Reshaping a minibinder's interface with a PIN domain

The starting design is a 92-residue minibinder with three helices, the second of which lies across its target, a PIN domain-containing protein from Mycobacteriales. All structures and binding outcomes here are computed predictions, with no experiments behind them.

Target: MTAPNDQPSLYLLDNSVMSHFWNSSTIKHAIRQLAVSGSLCACTVTMDEARYSARNKADLAVVTELYGRSFRWLTAGVEVEAIVADIRSALWSIGAGRGAQTTDVQIAATAMRHNAIVVHNDTDFITIGRAVPELKQLRIRPEHPQ

Starting design: SRLSPEERRERAERYYEEAMERYPEILEGFLEALKTATDEEAALEIETTLNLVDMWLFKYAIFADEEDAERLRDELKREVRERAEEVLRRRR

Predicted starting complex, target first:
Amino acid sequence: MTAPNDQPSLYLLDNSVMSHFWNSSTIKHAIRQLAVSGSLCACTVTMDEARYSARNKADLAVVTELYGRSFRWLTAGVEVEAIVADIRSALWSIGAGRGAQTTDVQIAATAMRHNAIVVHNDTDFITIGRAVPELKQLRIRPEHPQ
Amino acid sequence: SRLSPEERRERAERYYEEAMERYPEILEGFLEALKTATDEEAALEIETTLNLVDMWLFKYAIFADEEDAERLRDELKREVRERAEEVLRRRR
């Protein structure tokens, strides 16, 4: 008999929720609860998407330091490429071969590599989940979208 | 695995101390930069400094009482704006 996994949950935060931490009380509350029960994580893709949204170099410095101080980093490694390819193949098999952006497939693959849960409000992950039911994910909707 | 209320309080106190240890240095450096900034540069410096306050408070805001975190955030941002206005007014 195999013992259950006792490791704390890993929550890979997609920018679709992280970017709303200070302007959505629903998302702030949810992220606070996840941090109590597990580890908040980032990966290269989510960090670079956050950097991409910076308005200038000073803003970029703030984003960079926030991610470096705040998150456990989940490395992609060579194993993630195989998972990316499998996810894309599965999407084509259900007629949704172009139904998720390349960045979201990479985020999903990184989460699967590390047995992490993707925390998001982006329908791309719902589409990936239709093709790949083993993707662990948690969708958080703001109560009143802007 | 789940943090107890006591563990959360201990983390909040540690992150408060971390944030407040560095905030005076950030504020002082910002105000010094404003003394010689153009109007466009000053607007950017203010916005960046307000973002730095949010960065410094993020870990505290995760674990602290939510009302306390919002109050501190509002207080620090108000100080940044008020001190910036004073510097800009004096250099006219």
């Amino acid at each position: 008999m195999t013992a259950p996994n006792d490791q704390p949950s890993l929550y890979l935060l997609d920018n679709s929720v992280m970017s709303h931490f200070w302007n959505s009380s629903t998302i702030k509350h949810a992220i606070r609860q996840l941090a109590v029960s597990g580890s908040l994580c980032a990966c290269t893709v989510t960090m670079d998407e956050a950097r991409y949204s910076a308005r200038n170099k000073a803003d970029l410095a703030v984003v960079t330091e926030l991610y470096g101080r705040s998150f456990r980093w989940l490395t992609a490694g060579v194993e993630v490429e195989a998972i990316v390819a499998d996810i894309r193949s599965a999407l084509w098999s259900i007629g949704a071969g172009r139904g998720a952006q390349t960045t979201d497939v990479q985020i999903a693959a990184t989460a699967m590599r590390h047995n992490a849960i993707v925390v998001h409000n982006d329908t791309d992950f719902i589409t990936i989940g239709r093709a790949v039911p083993e993707l662990k994910q948690l969708r958080i909707r703001p109560e009143h979208p802007q | 695995s789940r943090l107890s209320p006591e563990e959360r309080r201990e983390r909040a106190e540690r992150y408060y101390e971390e944030a407040m240890e560095r905030y005076p240095e950030i504020l002082e450096g910002f105000l010094e930069a404003l003394k010689t900034a153009t109007d466009e540069e000053a607007a950017l410096e203010i916005e960046t400094t307000l973002n730095l306050v949010d960065m410094w408070l993020f870990k505290y805001a995760i674990f602290a009482d939510e009302e306390d975190a919002e109050r501190l955030r509002d207080e620090l941002k108000r100080e940044v704006r008020e001190r910036a206005e004073e510097v800009l007014r004096r250099r006219r």

Target residues are always marked as such, and all others belong to the binder. On helix 2, F58 sits among target M18, F21, L66, S70 and F71, while M55 and W56 lie against a target helix. The backbone at A61, I62 and A64 hydrogen-bonds to target R32. Around the edges, L3 and R8 meet target V36, and helix 3 reaches target W22 and K28. Each candidate is compared with the parent, meaning the best design so far.

Is binding preserved in the L3F/M55A/F63L candidate? Prediction: yes, essentially preserved, and the parent stays. In the N-terminal loop, F3 loses leucine's backbone hydrogen bond to target V36. On helix 2, A55 keeps target L66 but gives up target V62 and E65, while position 63 only grazes the surface with either side chain. A tie among combined mutations can hide effects that cancel.

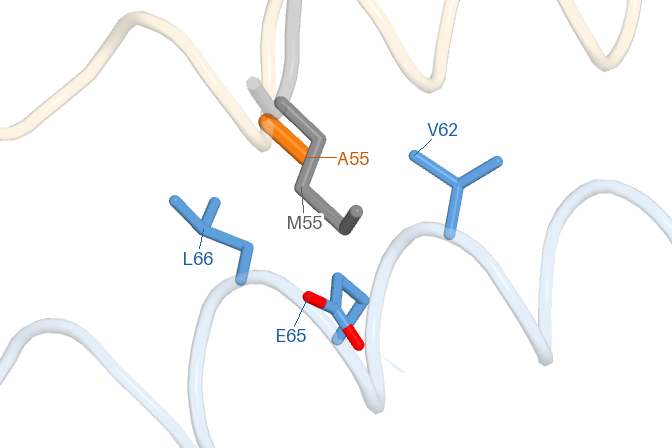
M55A beside target V62, E65 and L66, with the old side chain in gray, the new one in orange and target residues in blue. The close-ups each come from a single predicted structure, whose polar contacts are dashed; only those that persist from model to model count as bonds in the text.

Does N51V/E70D/R73P help, hurt or make no difference? Prediction: it hurts. The candidate cannot be placed reliably on the target. In the parent, N51 on helix 2 makes only light contact, E70 forms a salt bridge with target K28, and R73 rests on target W22. Proline lacks the backbone NH that a helix relies on, so disruption of helix 3 is a plausible cause.

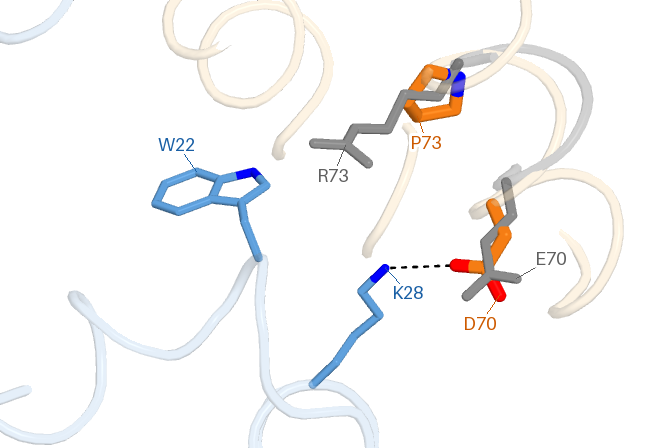
E70D and R73P with target W22 and K28.

What is the net effect of M55L/F58L/A61Y on binding? Prediction: a net loss. L58 no longer reaches target M18, S70 or F71, and L55 lets go of target E65. Y61 gains a hydrogen bond to target K28, but E66 loses its salt bridge to that lysine. Leucine probably fills the hydrophobic pocket less well than an aromatic ring, although that mutation is not isolated.

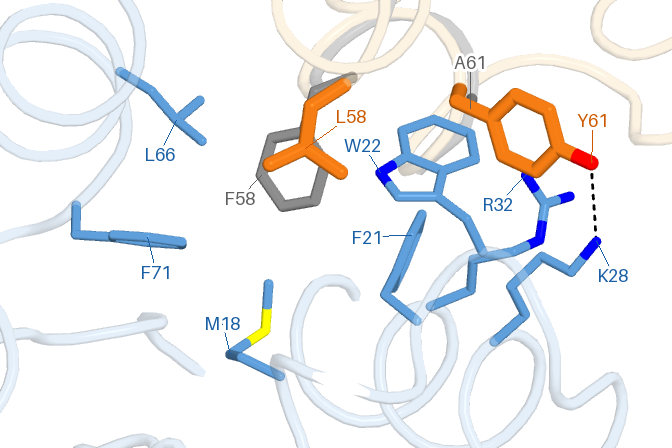
F58L and A61Y among target M18, F21, W22, K28, R32, L66 and F71.

Suppose E18D/R73S is introduced: what happens to binding? Prediction: it decreases. On helix 1, D18 retains the salt bridge to target R69. S73, however, loses target W22, as does A61, while M55 and F58 pick up that contact. Arginine can lie along a tryptophan ring in a way serine cannot, which may account for the drop.

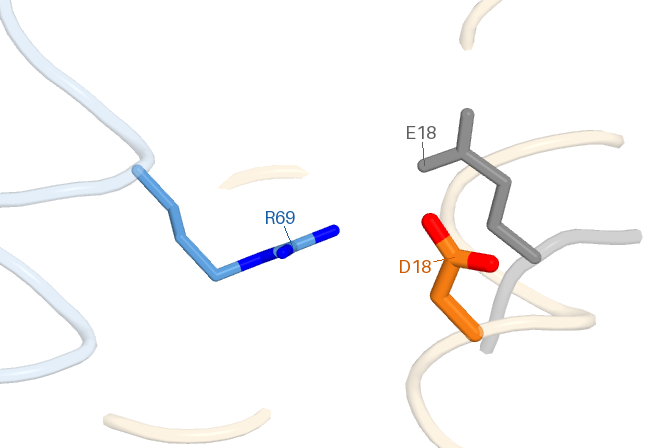
E18D next to target R69.

Does binding survive W56V/I62V? Prediction: it is preserved and greatly improved, and this candidate becomes the parent. W56 leans on target E65, whereas V56 has no steady contact. At the end of helix 2, binder V62 keeps target F21 and the backbone bond to target R32, and shifts its other packing from that arginine to target L40. K59 now meets target R69, and F63 meets target A35. Less bulk may let the helix settle better, though either mutation could be responsible.

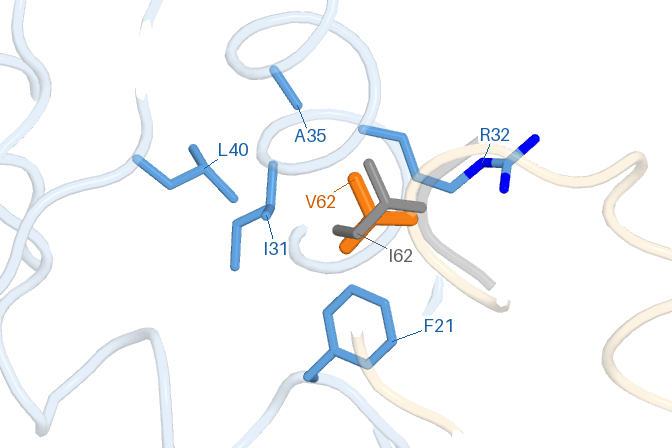
I62V among target F21, I31, R32, A35 and L40.

Is L3Y/V62Q helpful, harmful or neutral? Prediction: very harmful. No dependable bound arrangement emerges, so only the old contacts offer clues. L3 lies against target V36, and binder V62 against target F21 and L40. A polar glutamine would probably be costly to bury in that greasy spot, and the larger tyrosine may contribute too.

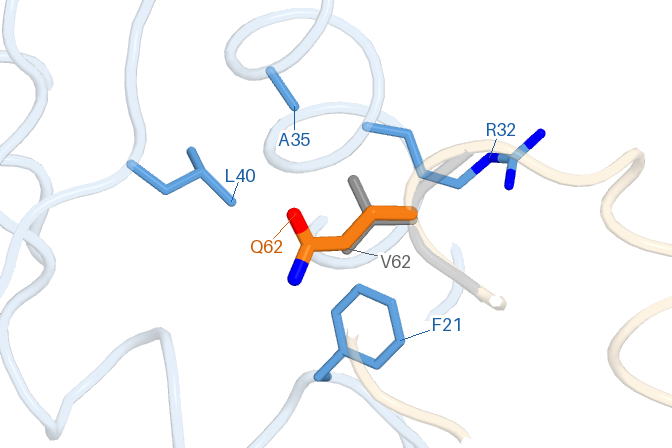
V62Q laid onto the parent's pose, with target F21, R32, A35 and L40.

What does R8F do to binding on balance? Prediction: a large net loss. On helix 1, F8 keeps arginine's contact with target V36 and adds target R32. Elsewhere, D54 gains a backbone hydrogen bond to target W22 and binder V62 loses target L40. The rigid ring may shift the binder, but the contacts do not explain so large a drop.

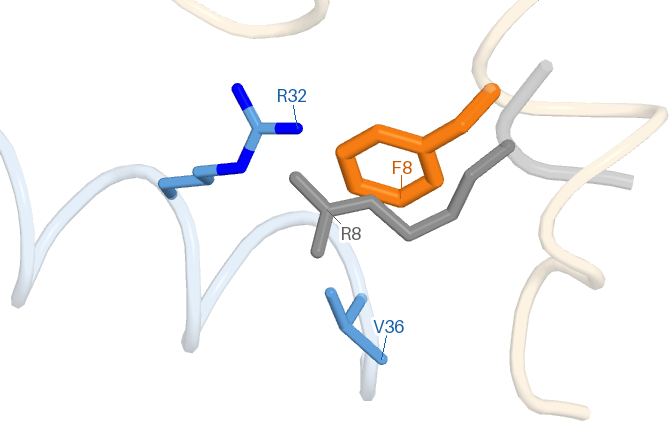
R8F beside target R32 and V36.

If K59D goes in, what happens to binding? Prediction: it increases, and the mutation is carried forward. K59 on helix 2 hydrogen-bonds to the backbone of target R69, but also holds a positive charge near that arginine. D59 hydrogen-bonds to target S70 instead. Relief of the repulsion is a likely reason for the gain.

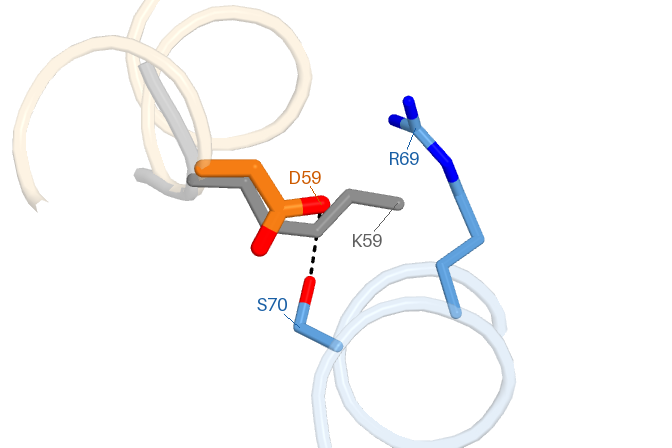
K59D with target R69 and S70.

Is binding maintained with S1N/M55Y/E66Q? Prediction: no, it is reduced. Y55 trades target E65 for target V63 and a backbone hydrogen bond to target R69. Neutral Q66 on helix 3 bonds to the backbone of target K28 but cannot keep the salt bridge. N1 loses serine's faint contacts, and R2 and L3 leave target V36. With so many shifts, no single cause stands out.

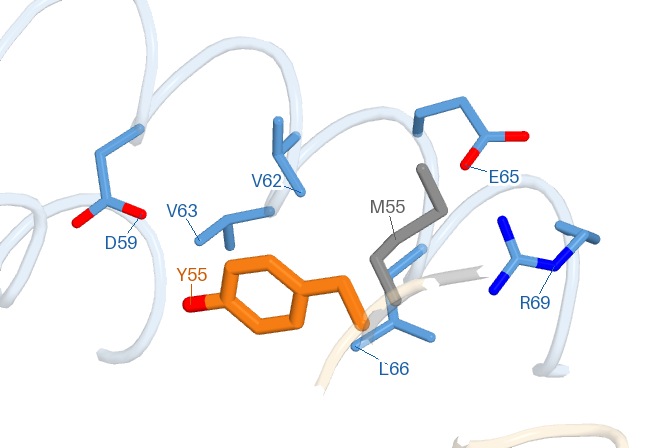
M55Y among target D59, V62, V63, E65, L66 and R69.

How does L3E rate: a help, a hindrance or neither? Prediction: a hindrance. Leucine's packing and backbone hydrogen bond with target V36 both disappear, and R2 and R8 lose that valine too. Y15 gains hydrogen bonds to target E65 and R69, apparently without making up the difference. A charged side chain seems a poor partner for this hydrophobic patch.

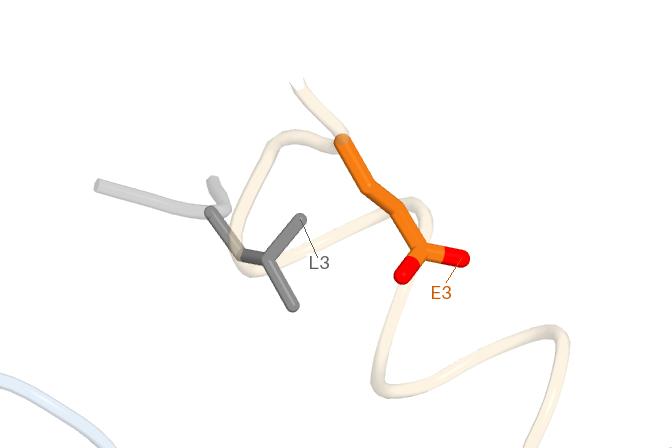
L3E, with the old binder laid onto the new pose and no target residue close enough to draw.

What is the net result of R22N/E66W/E70D? Prediction: a loss in binding. N22 on helix 1 drops the salt bridge to target E65, and W66 exchanges its bridge to target K28 for contact with target R32. D70 stays paired with the lysine, while R2 and L3 leave target V36. The missing charge pairs and the released loop may both matter.

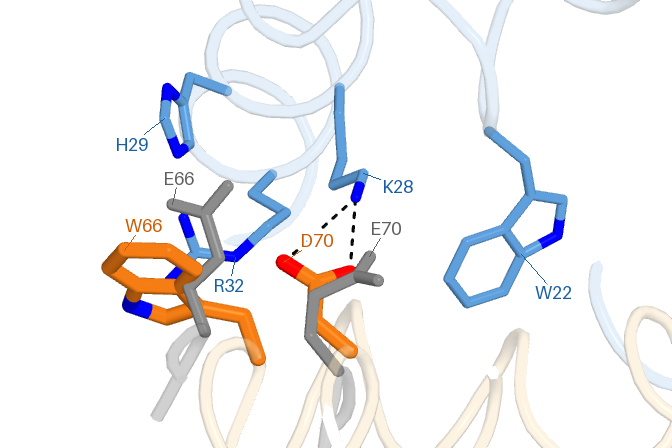
E66W and E70D near target W22, K28, H29 and R32.

What happens to binding with R8V/M55A/D59K? Prediction: it increases, giving a new parent. V8 only brushes target V36 but removes a positive charge near target R32. A55 keeps target E65 and L66 and leaves target V62, which N51 now contacts, while L52 gains target E65. K59 returns to target R69, and E18 loses its salt bridge there. Since aspartate outranks lysine when position 59 changes alone, the gain probably comes from one or both of the smaller side chains.

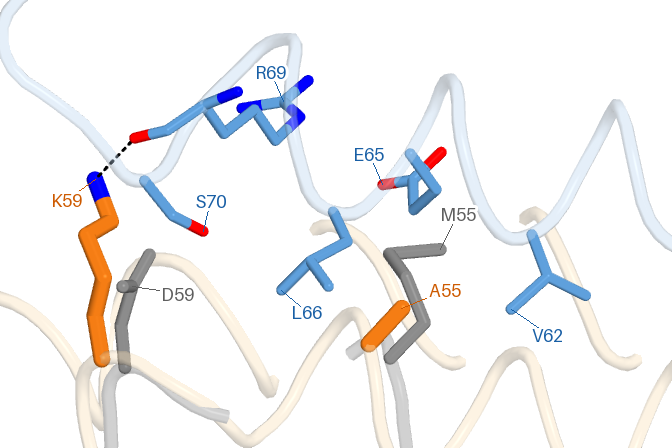
M55A and D59K with target V62, E65, L66, R69 and S70.

Is binding preserved when A55M restores the methionine? Prediction: no, it is sharply reduced. M55 meets target V62 and Y67 instead of target E65 and L66. Its neighbours suffer too, with N51 losing target V62, and L52 and V56 losing target E65. This single mutation shows that alanine is favored in this parent, plausibly because it lets the two helices lie close together.

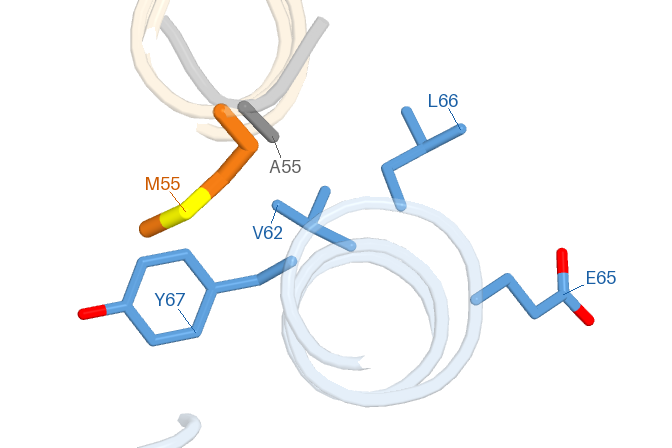
A55M among target V62, E65, L66 and Y67.

Does R2E/E70D help, hurt or leave binding alone? Prediction: it is neutral, so the parent stays. In the loop, E2 loses the hydrogen bond to target S37 but still touches target V36. D70 preserves the salt bridge to target K28, and a backbone bond to target R32 passes from A61 to F63. Positive charge at position 2 appears dispensable.

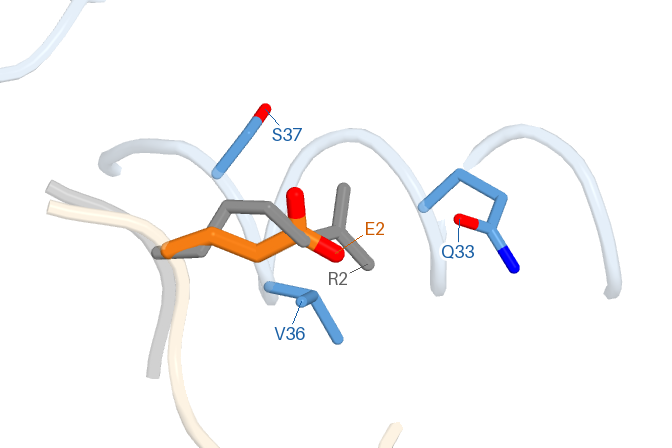
R2E beside target Q33, V36 and S37.

What is the overall effect of A61L? Prediction: no net effect, and the mutation is not kept. Near the end of helix 2, L61 retains target F21 and the backbone bond to target R32. Both it and R73 lose target W22, but F58 gains that contact, which may compensate.

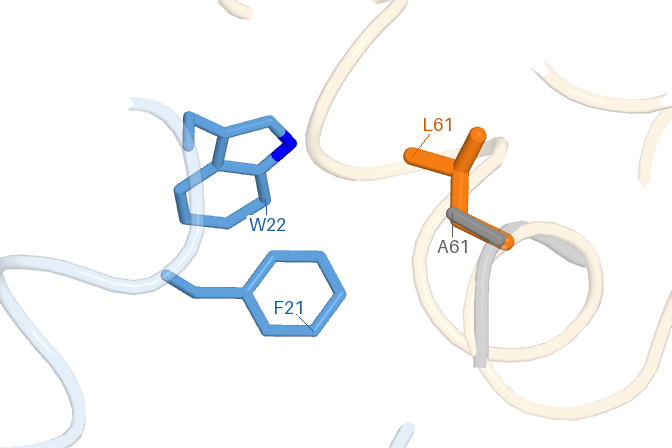
A61L with target F21 and W22.

Suppose the parent takes R2K/D54V: how does binding respond? Prediction: it falls steeply. K2 touches target S37 but loses the hydrogen bond to it, along with the contact with target V36. On helix 2, V54 rests on target W22 as aspartate does. Binder V62 also loses its backbone bond to target R32, hinting at a disturbed fit, although these changes hardly explain the size of the fall.

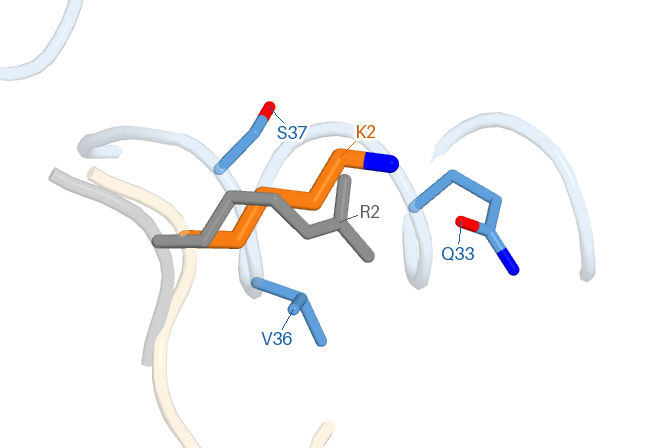
R2K near target Q33, V36 and S37.

Does binding hold up in L57Y/R73E? Prediction: no, it is reduced. Y57 on helix 2 loses leucine's light touch on target W22, and E73 and A61 also come away from that ring. E66 loses its salt bridge to target K28. Every candidate so far that replaces R73 ranks lower, which suggests a role for the arginine, though each carries other mutations.

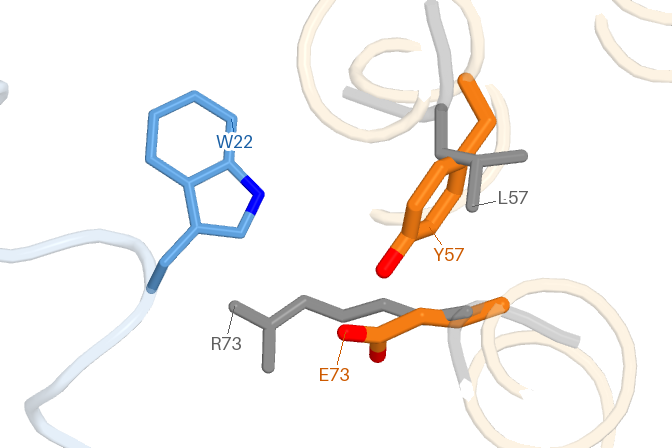
R73E and L57Y beside target W22.

Is R22H/A55L a benefit, a cost or neutral? Prediction: a large cost. H22 gives up the salt bridge to target E65 and merely skims target L66. L55 reaches target V62, V63 and L66, but it and V56 lose target E65. This resembles the methionine result and fits crowding at position 55, although the lost charge pair may share the blame.

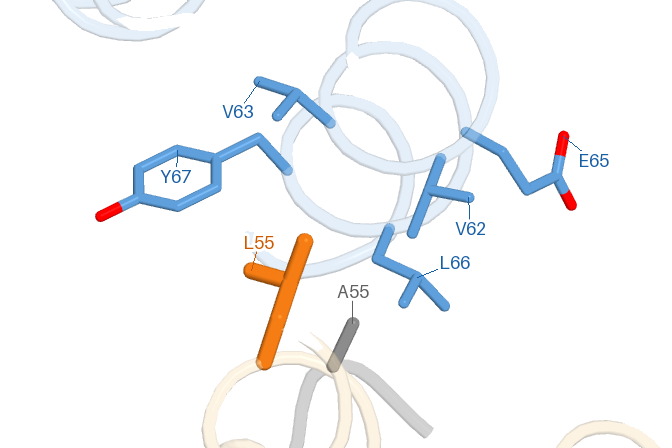
A55L among target V62, V63, E65, L66 and Y67.

Where does binding go if E66D is introduced? Prediction: it stays put, and so does the parent. D66 keeps the salt bridge to target K28 and adds a hydrogen bond to target H29, while binder V62 loses target L40. Charge seems to matter more than side-chain length at this spot on helix 3.

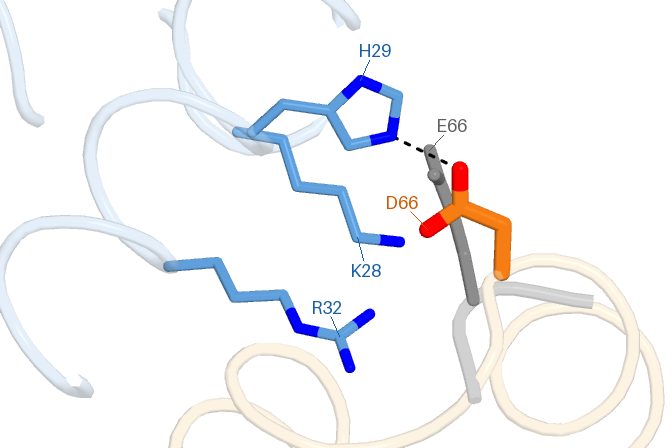
E66D with target K28, H29 and R32.

The best design overall is the R8V/M55A/D59K candidate. With position 59 back at lysine, it differs from the start by R8V/M55A/W56V/I62V. It ranks far above the starting design, and its interface is predicted with confidence.

Final design: SRLSPEEVRERAERYYEEAMERYPEILEGFLEALKTATDEEAALEIETTLNLVDAVLFKYAVFADEEDAERLRDELKREVRERAEEVLRRRR

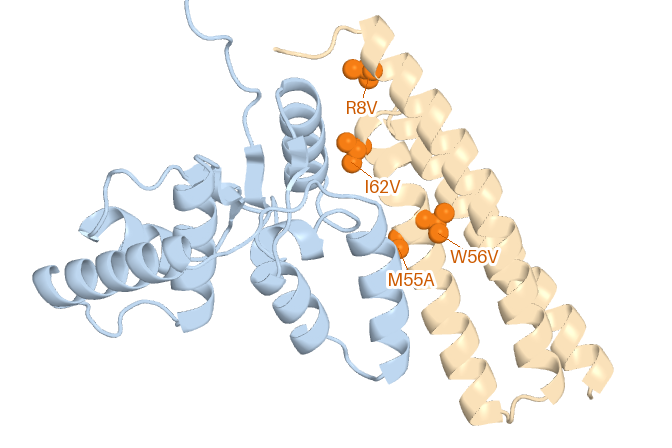
The whole final complex, with the target in pale blue, the binder in pale orange and side chains that differ from the start as orange spheres.

Against this target, the predictions favor a close-fitting helix 2 with an aromatic anchor among compact neighbours. F58 fills the pocket lined by target M18, F21, L40, L66 and F71. Alanine suits position 55, facing target E65 and L66, and valines at 56 and 62 are favored as a pair. Position 61 accepts alanine or leucine, and the backbone around it hydrogen-bonds to target R32.

At the rim, the predictions favor leucine at position 3 against target V36 and an acid of either length at 66 or 70 opposite target K28. Keeping R22 by target E65 and R73 on target W22 also looks useful, though that evidence comes from combined mutations. Aspartate at 59, near target R69, beats lysine in a direct comparison but is untested in the final design.

The clearest things to avoid are a long side chain at 55, phenylalanine at 8 and glutamate at 3. With less certainty, the predictions also argue against a polar residue at 62, a smaller one at 58, valine at 54 and proline within helix 3.